# Mutating a minibinder against a redox disulfide domain protein

How can a binder grip a surface where greasy side chains lie among acidic ones? Nonpolar groups favor burial, whereas carboxylates and backbone groups resist losing their water unless they find another partner. This was the problem posed by a site on the hybrid cluster protein-associated redox disulfide domain-containing protein from Anaerosporobacter. All structures and binding effects described here were computed rather than measured.

Target sequence, possibly one domain of the protein: MCMNTIMNYEDEITEQSIISDIIKHHPENADVLLMAGMHCVSCPSSRSETLEEACAVHGLDLDLILSQLL

Starting binder: SNPEARARLNSEVMRVKERILEEAEDVEEEEVEDVVEDFREEMLRRVADMEASPAIIARYIRIGAAFLGMRLRQQIARRRARRQ

Backbone model:
Amino acid sequence: MCMNTIMNYEDEITEQSIISDIIKHHPENADVLLMAGMHCVSCPSSRSETLEEACAVHGLDLDLILSQLL
Amino acid sequence: SNPEARARLNSEVMRVKERILEEAEDVEEEEVEDVVEDFREEMLRRVADMEASPAIIARYIRIGAAFLGMRLRQQIARRRARRQ
């Protein structure tokens, strides 16, 4: 693990991932966040929040969103 | 063209979802599943001529339906909170 760095799965999205990084990770992720009701995906303040923080602010189901992100 | 097809599909999901949410001012918890089914039916009509794979279409409709249900419940909760 520590010595064998494979780029697969090391880029998995977590509750601590930043919104802007999630969108860069895969284009469909912006679609998922918008469909989830995160209307401020393009807002400056949302871009610097973790997924967990954004879900708390918007009252969104963190686990449901995580299950849909790529 | 995958990116353009996905963008159009996402736009339609968002448009239909937001319209339903605007019309759902008096929707009760017991009606949420019926409203979500109306969303699915309307989406199936709108995507008939889109150039996205059936798998992508099914995925976006399923995601949209799940989140519409969540948004409806939040809207219900927000209505109840406004009684303060």
């Amino acid at each position: 693990m520590c010595m064998n760095t494979i780029m697969n799965y090391e880029d998995e999205i977590t509750e601590q991932s930043i919104i802007s990084d999630i969108i860069k990770h895969h284009p469909e992720n912006a679609d998922v966040l918008l469909m989830a009701g995160m209307h401020c995906v393009s807002c400056p303040s949302s871009r610097s929040e973790t997924l967990e923080e954004a879900c708390a602010v918007h009252g969104l189901d963190l686990d449901l969103i995580l299950s849909q992100l790529l | 063209s995958n990116p353009e097809a996905r963008a159009r599909l996402n736009s339609e999901v968002m448009r239909v979802k937001e319209r339903i949410l605007e019309e759902a001012e008096d929707v009760e918890e017991e009606e949420v599943e019926d409203v979500v089914e109306d969303f699915r039916e309307e989406m199936l009509r709108r995507v008939a001529d889109m150039e996205a794979s059936p798998a992508i279409i099914a995925r976006y409709i399923r995601i949209g339906a799940a989140f519409l249900g969540m948004r409806l419940r939040q809207q219900i909760a927000r209505r109840r909170a406004r009684r303060q």

The 84-residue binder met the target with its first and third helices, around a nonpolar patch that included the target's Met35, Ala36 and Leu64, with Glu28 and Asp31 alongside. Each step was compared with the parent sequence, meaning the best design up to that point.

## Step 1: Asn10His and Tyr60Asp

This pair scored far below the parent sequence. The binder's Asn10, in helix 1, had rested against the target's Asp31, while Tyr60, in helix 3, hydrogen-bonded to Asp31 and packed against it and Met35. The variant had no reliable pose. An aspartate facing Asp31 may have been repelled, but the mutations were not tested separately.

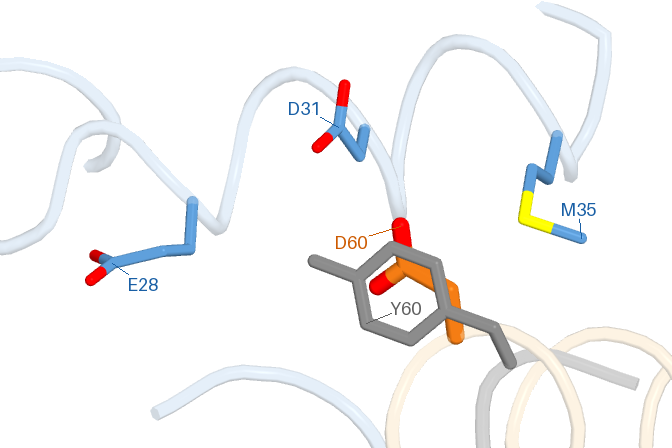
Tyr60Asp near the target's Glu28, Asp31 and Met35, with the old side chain gray, the new one orange and target residues blue. Here and below, any dashes link polar atoms that lie close in one sampled model; some don't hold up in repeat predictions, and the text doesn't count them.

## Step 2: Asn10Lys and Ala66Pro

Together, these mutations were predicted to weaken binding sharply, and no dependable complex emerged. Lysine might have complemented the target's Asp31. However, Ala66, which only grazed the target's Leu64, lay within helix 3, where proline would disrupt backbone hydrogen bonding and could mask any benefit.

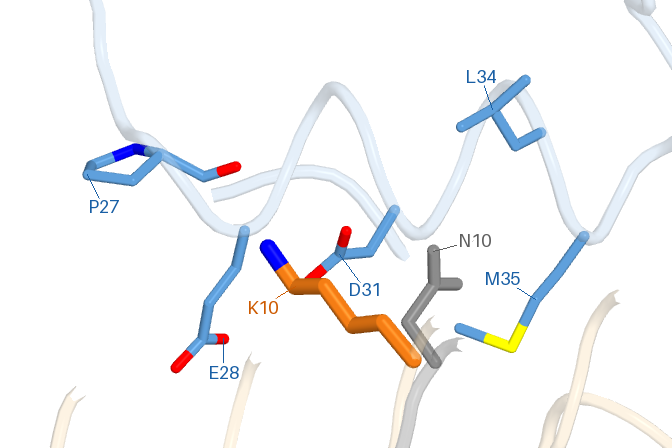
Asn10Lys, overlaid on the parent's pose, near the target's Asp31, Leu34 and Met35.

## Step 3: Tyr60Phe and Phe67Leu

The modelled interaction got much weaker with this pair. Phe67, in helix 3, had nestled among the target's Met35, Ala36, Leu64, Ile65 and Gln68. Leucine offered less surface to fill that space, and phenylalanine at 60 lacked the hydroxyl that bonded to Asp31. Either loss could explain why the pose became uncertain.

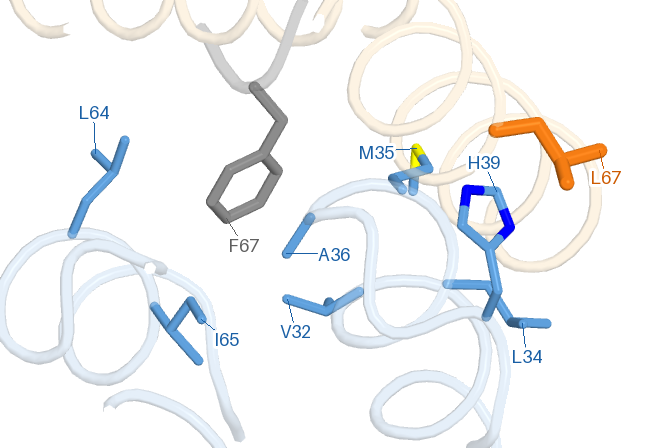
Phe67Leu, overlaid on the parent's pose, near the target's Met35, Ala36, Leu64 and Ile65.

## Step 4: Gln74Arg

Gln74Arg scored far below the parent sequence. The glutamine, farther along helix 3, had made no consistent contact with the target, so lost contacts did not explain why the variant could not be placed reliably. Added positive charge one turn from the binder's Arg71 was a possible cause.

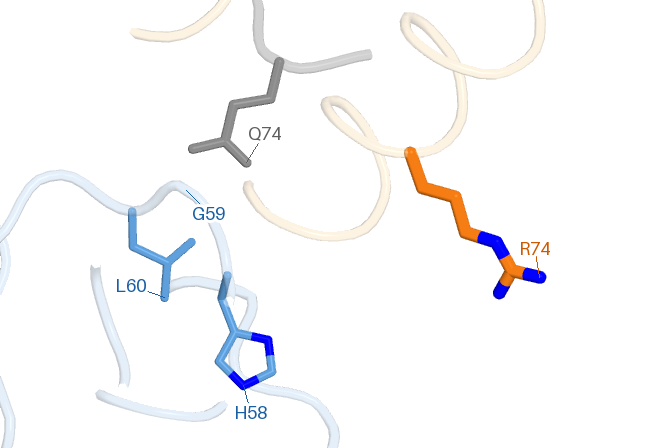
Gln74Arg, overlaid on the parent's pose, near the target's His58, Gly59 and Leu60.

## Step 5: Arg59Ser and Tyr60Phe

These mutations were predicted to impair binding severely. Arg59, in helix 3, had hydrogen-bonded to the backbone of the target's Gln68 and leaned on Leu70. Serine was probably too short to do either, and the Tyr60 hydroxyl was removed at the same time. No trustworthy pose remained.

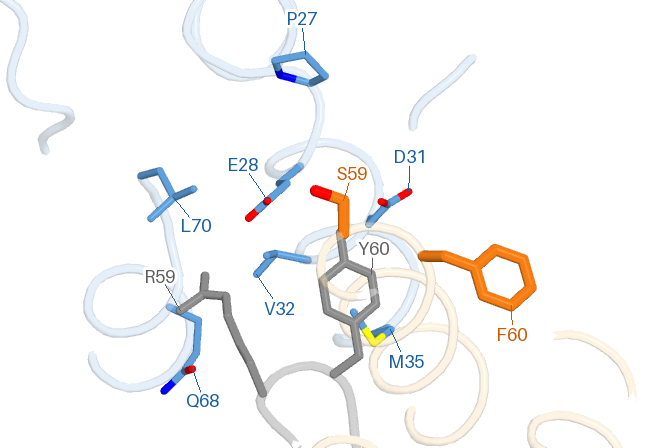
Arg59Ser and Tyr60Phe, overlaid on the parent's pose, near the target's Asp31, Met35, Gln68 and Leu70.

## Step 6: Tyr60Ala

With alanine at 60, the modelled interaction got far weaker and its geometry became uncertain. A methyl group could replace neither the ring against the target's Met35 nor the hydrogen bond to Asp31. This single mutation showed that the tyrosine mattered to the prediction, without separating its two roles.

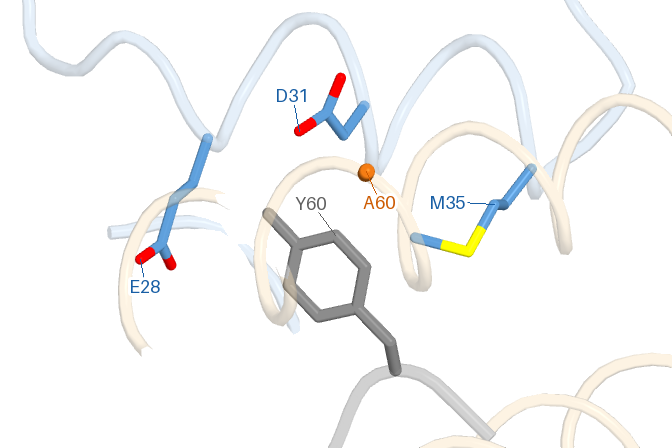
Tyr60Ala, overlaid on the parent's pose, near the target's Glu28, Asp31 and Met35.

## Step 7: Arg59Asn

Arg59Asn scored well below the parent sequence, a large drop that left no convincing pose. Asparagine can donate hydrogen bonds but, like serine, is short and neutral. Reaching the target's Gln68 backbone and Leu70 probably called for arginine's length, and its charge may have suited the acidic surroundings.

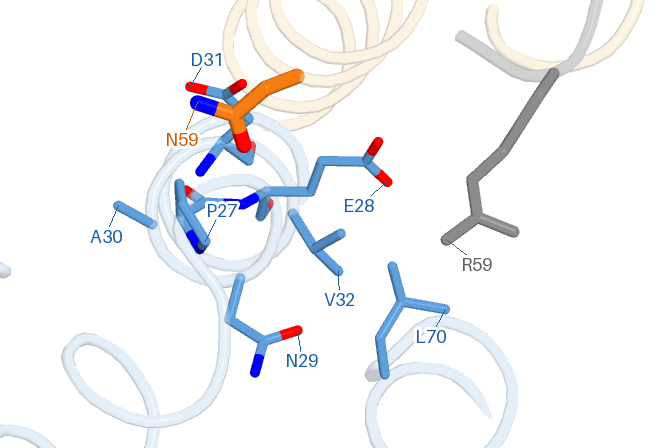
Arg59Asn, overlaid on the parent's pose, near the target's Glu28, Asp31 and Leu70.

## Step 8: Arg6His

Histidine at 6 was predicted to weaken binding greatly. Arg6, early in helix 1, had lain against the target's Glu28, whereas the variant found no reliable position. Being shorter and mostly uncharged, histidine was probably a poorer match for this acidic edge.

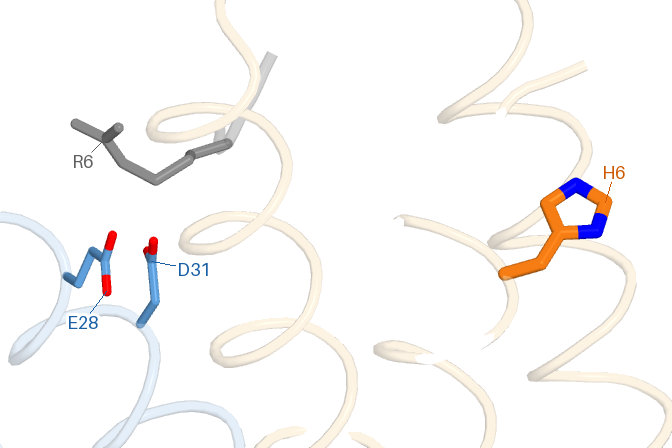
Arg6His, overlaid on the parent's pose, near the target's Glu28 and Asp31.

## Step 9: Gln74His

The modelled interaction got much weaker with Gln74His, and the pose was again uncertain. Gln74 had no stable contact to lose, so the result went unexplained. Since histidine is usually neutral, charge alone was unlikely to account for both substitutions at this position.

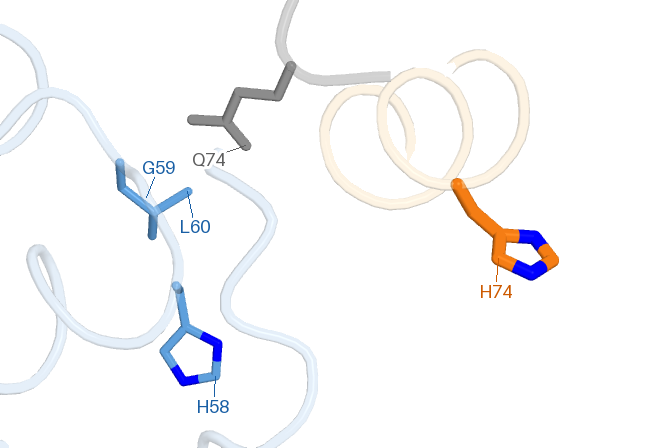
Gln74His, overlaid on the parent's pose, near the target's His58, Gly59 and Leu60.

## Step 10: Phe67Glu

Phe67Glu was predicted to impair binding drastically, yielding no credible complex. It put a carboxylate where an aromatic ring had met the target's Met35, Ala36, Leu64 and Ile65. Lost packing and the cost of burying an unpaired charge probably both contributed.

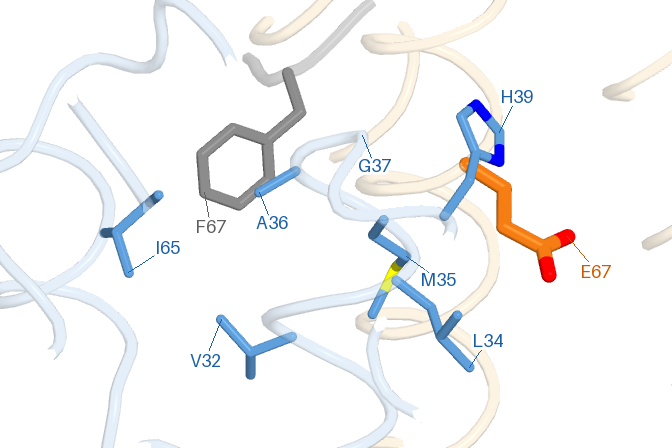
Phe67Glu, overlaid on the parent's pose, near the target's Val32, Met35, Ala36 and Ile65.

## Step 11: Arg71Gln

Arg71Gln scored above the parent sequence. Arg71, in helix 3, had held no lasting contact, whereas glutamine hydrogen-bonded to the backbone of the target's Ala36. The binder's Lys17 also gained a hydrogen bond to the Met35 backbone. The benefit may have come from these bonds or from removing a bulky charge beside the nonpolar patch. This variant became the parent sequence.

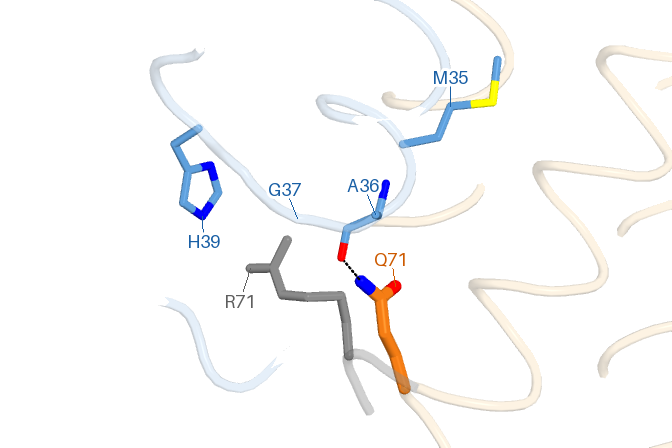
Arg71Gln near the target's Met35, Ala36, Gly37 and His39.

## Step 12: Met14Phe and Tyr60Phe

This combination was predicted to weaken binding markedly, with no secure pose. Met14, in helix 1, had packed against the target's Leu34 and Met35, where a rigid ring might fit less well than a flexible chain. With the Tyr60 hydroxyl also gone, neither mutation could be singled out.

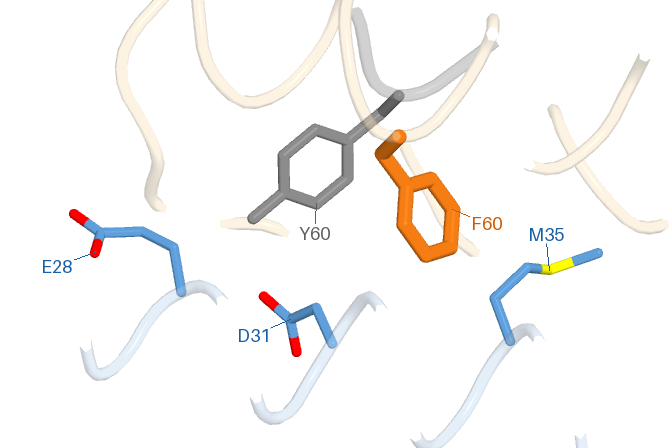
Tyr60Phe near the target's Glu28, Asp31 and Met35.

## Step 13: Asn10Leu

The modelled interaction got stronger with Asn10Leu. Asparagine had touched only the target's Asp31; leucine kept that contact and also reached Met35. Better nonpolar cover of the methionine, and perhaps leucine's preference for helices, apparently outweighed a lost contact between the binder's Phe67 and the target's Val32. Leu10 joined Gln71 in the parent sequence.

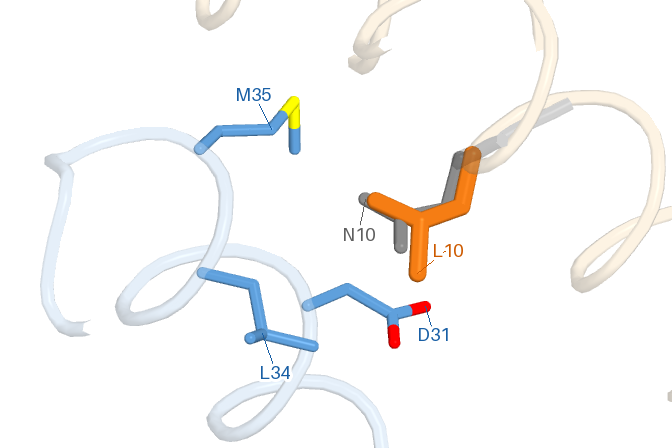
Asn10Leu near the target's Asp31, Leu34 and Met35.

## Step 14: Val13Met and Gln71Asn

These mutations scored far below the parent sequence and gave no dependable pose. Val13, in helix 1, had packed on the target's Met35, which a longer side chain might crowd. Asparagine, one carbon shorter than glutamine, might have missed the Ala36 backbone. Their separate effects remained unknown.

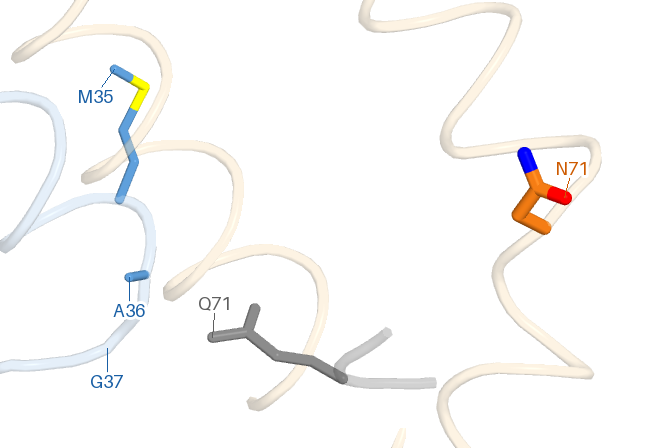
Gln71Asn, overlaid on the parent's pose, near the target's Met35, Ala36 and Gly37.

## Step 15: Ile56Gly and Phe67Glu

The pair was predicted to impair binding heavily, leaving the complex poorly defined. Ile56 had only brushed the target's Glu28, though glycine could have loosened helix 3. Glutamate in the nonpolar site of Phe67 had already caused a large drop alone and was probably sufficient here.

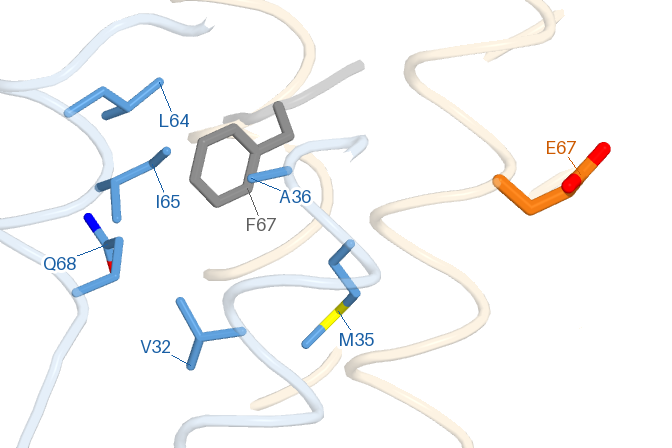
Phe67Glu, overlaid on the parent's pose, near the target's Met35, Ala36, Leu64 and Ile65.

## Step 16: Tyr60His and Ile63Asn

The modelled interaction got far weaker with these mutations, and no pose was reliable. Ile63, in helix 3, had packed against the target's Met35 and Gln68, so asparagine brought a polar group to a greasy contact. Histidine at 60 may also have fallen short of Asp31. Either could have been responsible.

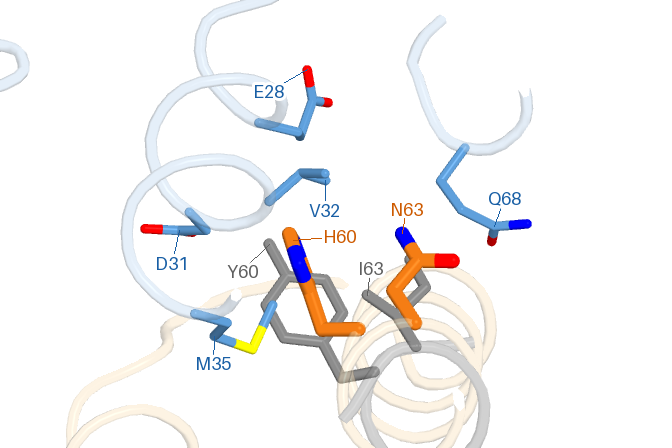
Tyr60His and Ile63Asn near the target's Asp31, Met35 and Gln68.

## Step 17: Gln71Leu and Gln74Arg

This pair was predicted to strengthen binding. Leu71 gave up the hydrogen bond to the target's Ala36 and only skimmed Met35, Ala36 and Leu60. Gln74 had by now been bonding to the target's Gly59 backbone; arginine instead bonded to the His58 backbone and packed on Gly59. Elsewhere, the binder's Met70 gained packing on Ala36 and Leu60, Phe67 regained Val32, and Arg6 lost a salt bridge with Glu28.

Gln74Arg had scored far below its parent in step 4, when position 71 held arginine and position 10 asparagine, so its effect probably depended on context. Neither mutation could be credited alone, and both were carried forward.

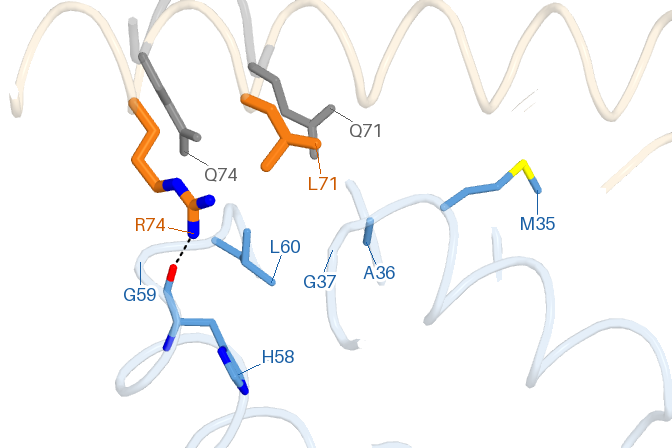
Gln71Leu and Gln74Arg near the target's Met35, Ala36, His58, Gly59 and Leu60.

## Step 18: Tyr60Phe

Tyr60Phe alone scored far below the parent sequence and had no reliable pose. The ring that had packed on the target's Asp31 and Met35 remained, and only the hydroxyl was removed. This pointed to the hydrogen bond with Asp31 as important, consistent with the large drop in every variant that replaced Tyr60.

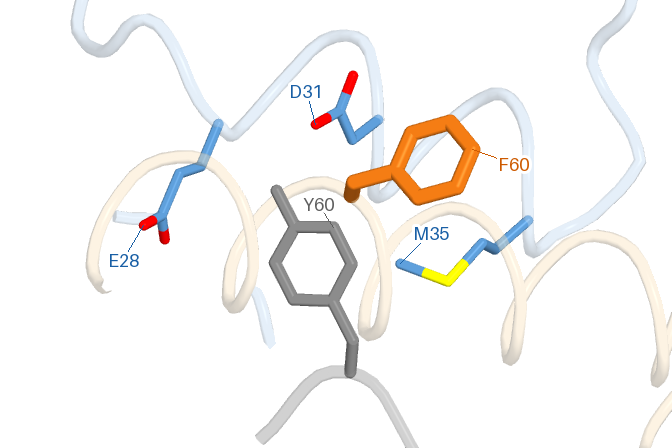
Tyr60Phe, overlaid on the parent's pose, near the target's Glu28, Asp31 and Met35.

## The resulting design

The best design came from step 17 and differed from the start by Asn10Leu, Arg71Leu and Gln74Arg. It scored far above the starting binder, and its interface was predicted with confidence.

Final binder: SNPEARARLLSEVMRVKERILEEAEDVEEEEVEDVVEDFREEMLRRVADMEASPAIIARYIRIGAAFLGMLLRRQIARRRARRQ

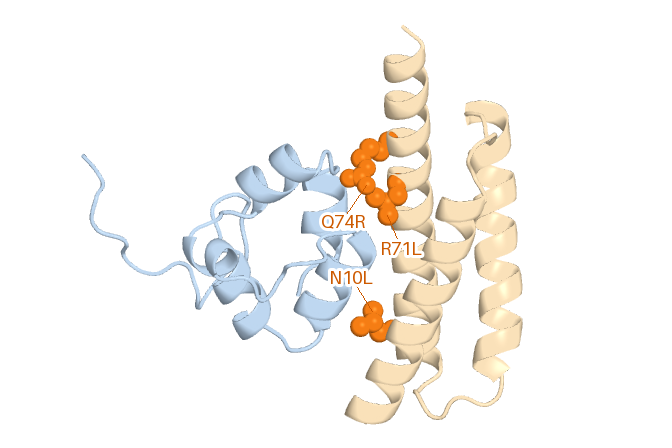
The whole final complex, with the target pale blue, the binder pale orange and side chains that differ from the start as orange spheres.

## What this target wants from a binder

The predictions favored nonpolar cover of the target's Met35, supplied by the binder's Leu10, Val13, Met14 and Ile63. Phe67 provided a large hydrophobic ring among the target's Val32, Met35, Ala36, Leu64 and Ile65, and Met70 extended the packing toward Leu60.

At the acidic edge, they favored tyrosine at binder position 60, with its hydroxyl bonded to Asp31, and long, positive side chains at 6 and 59. In the final model, Arg6 formed a salt bridge with the target's Asp31, and Arg59 formed one with Glu28 while bonding to the Gln68 backbone. At the other edge, a neutral residue at 71 was preferred, and arginine at 74 was favored in the design that carried Leu71 and Leu10.

The predictions argued against replacing Tyr60, shortening Arg6 or Arg59, putting a carboxylate at 67, or changing position 74 without regard to the rest of the binder. Proline or glycine in helix 3 and a polar residue at 63 also looked risky, although each was tested only alongside another mutation.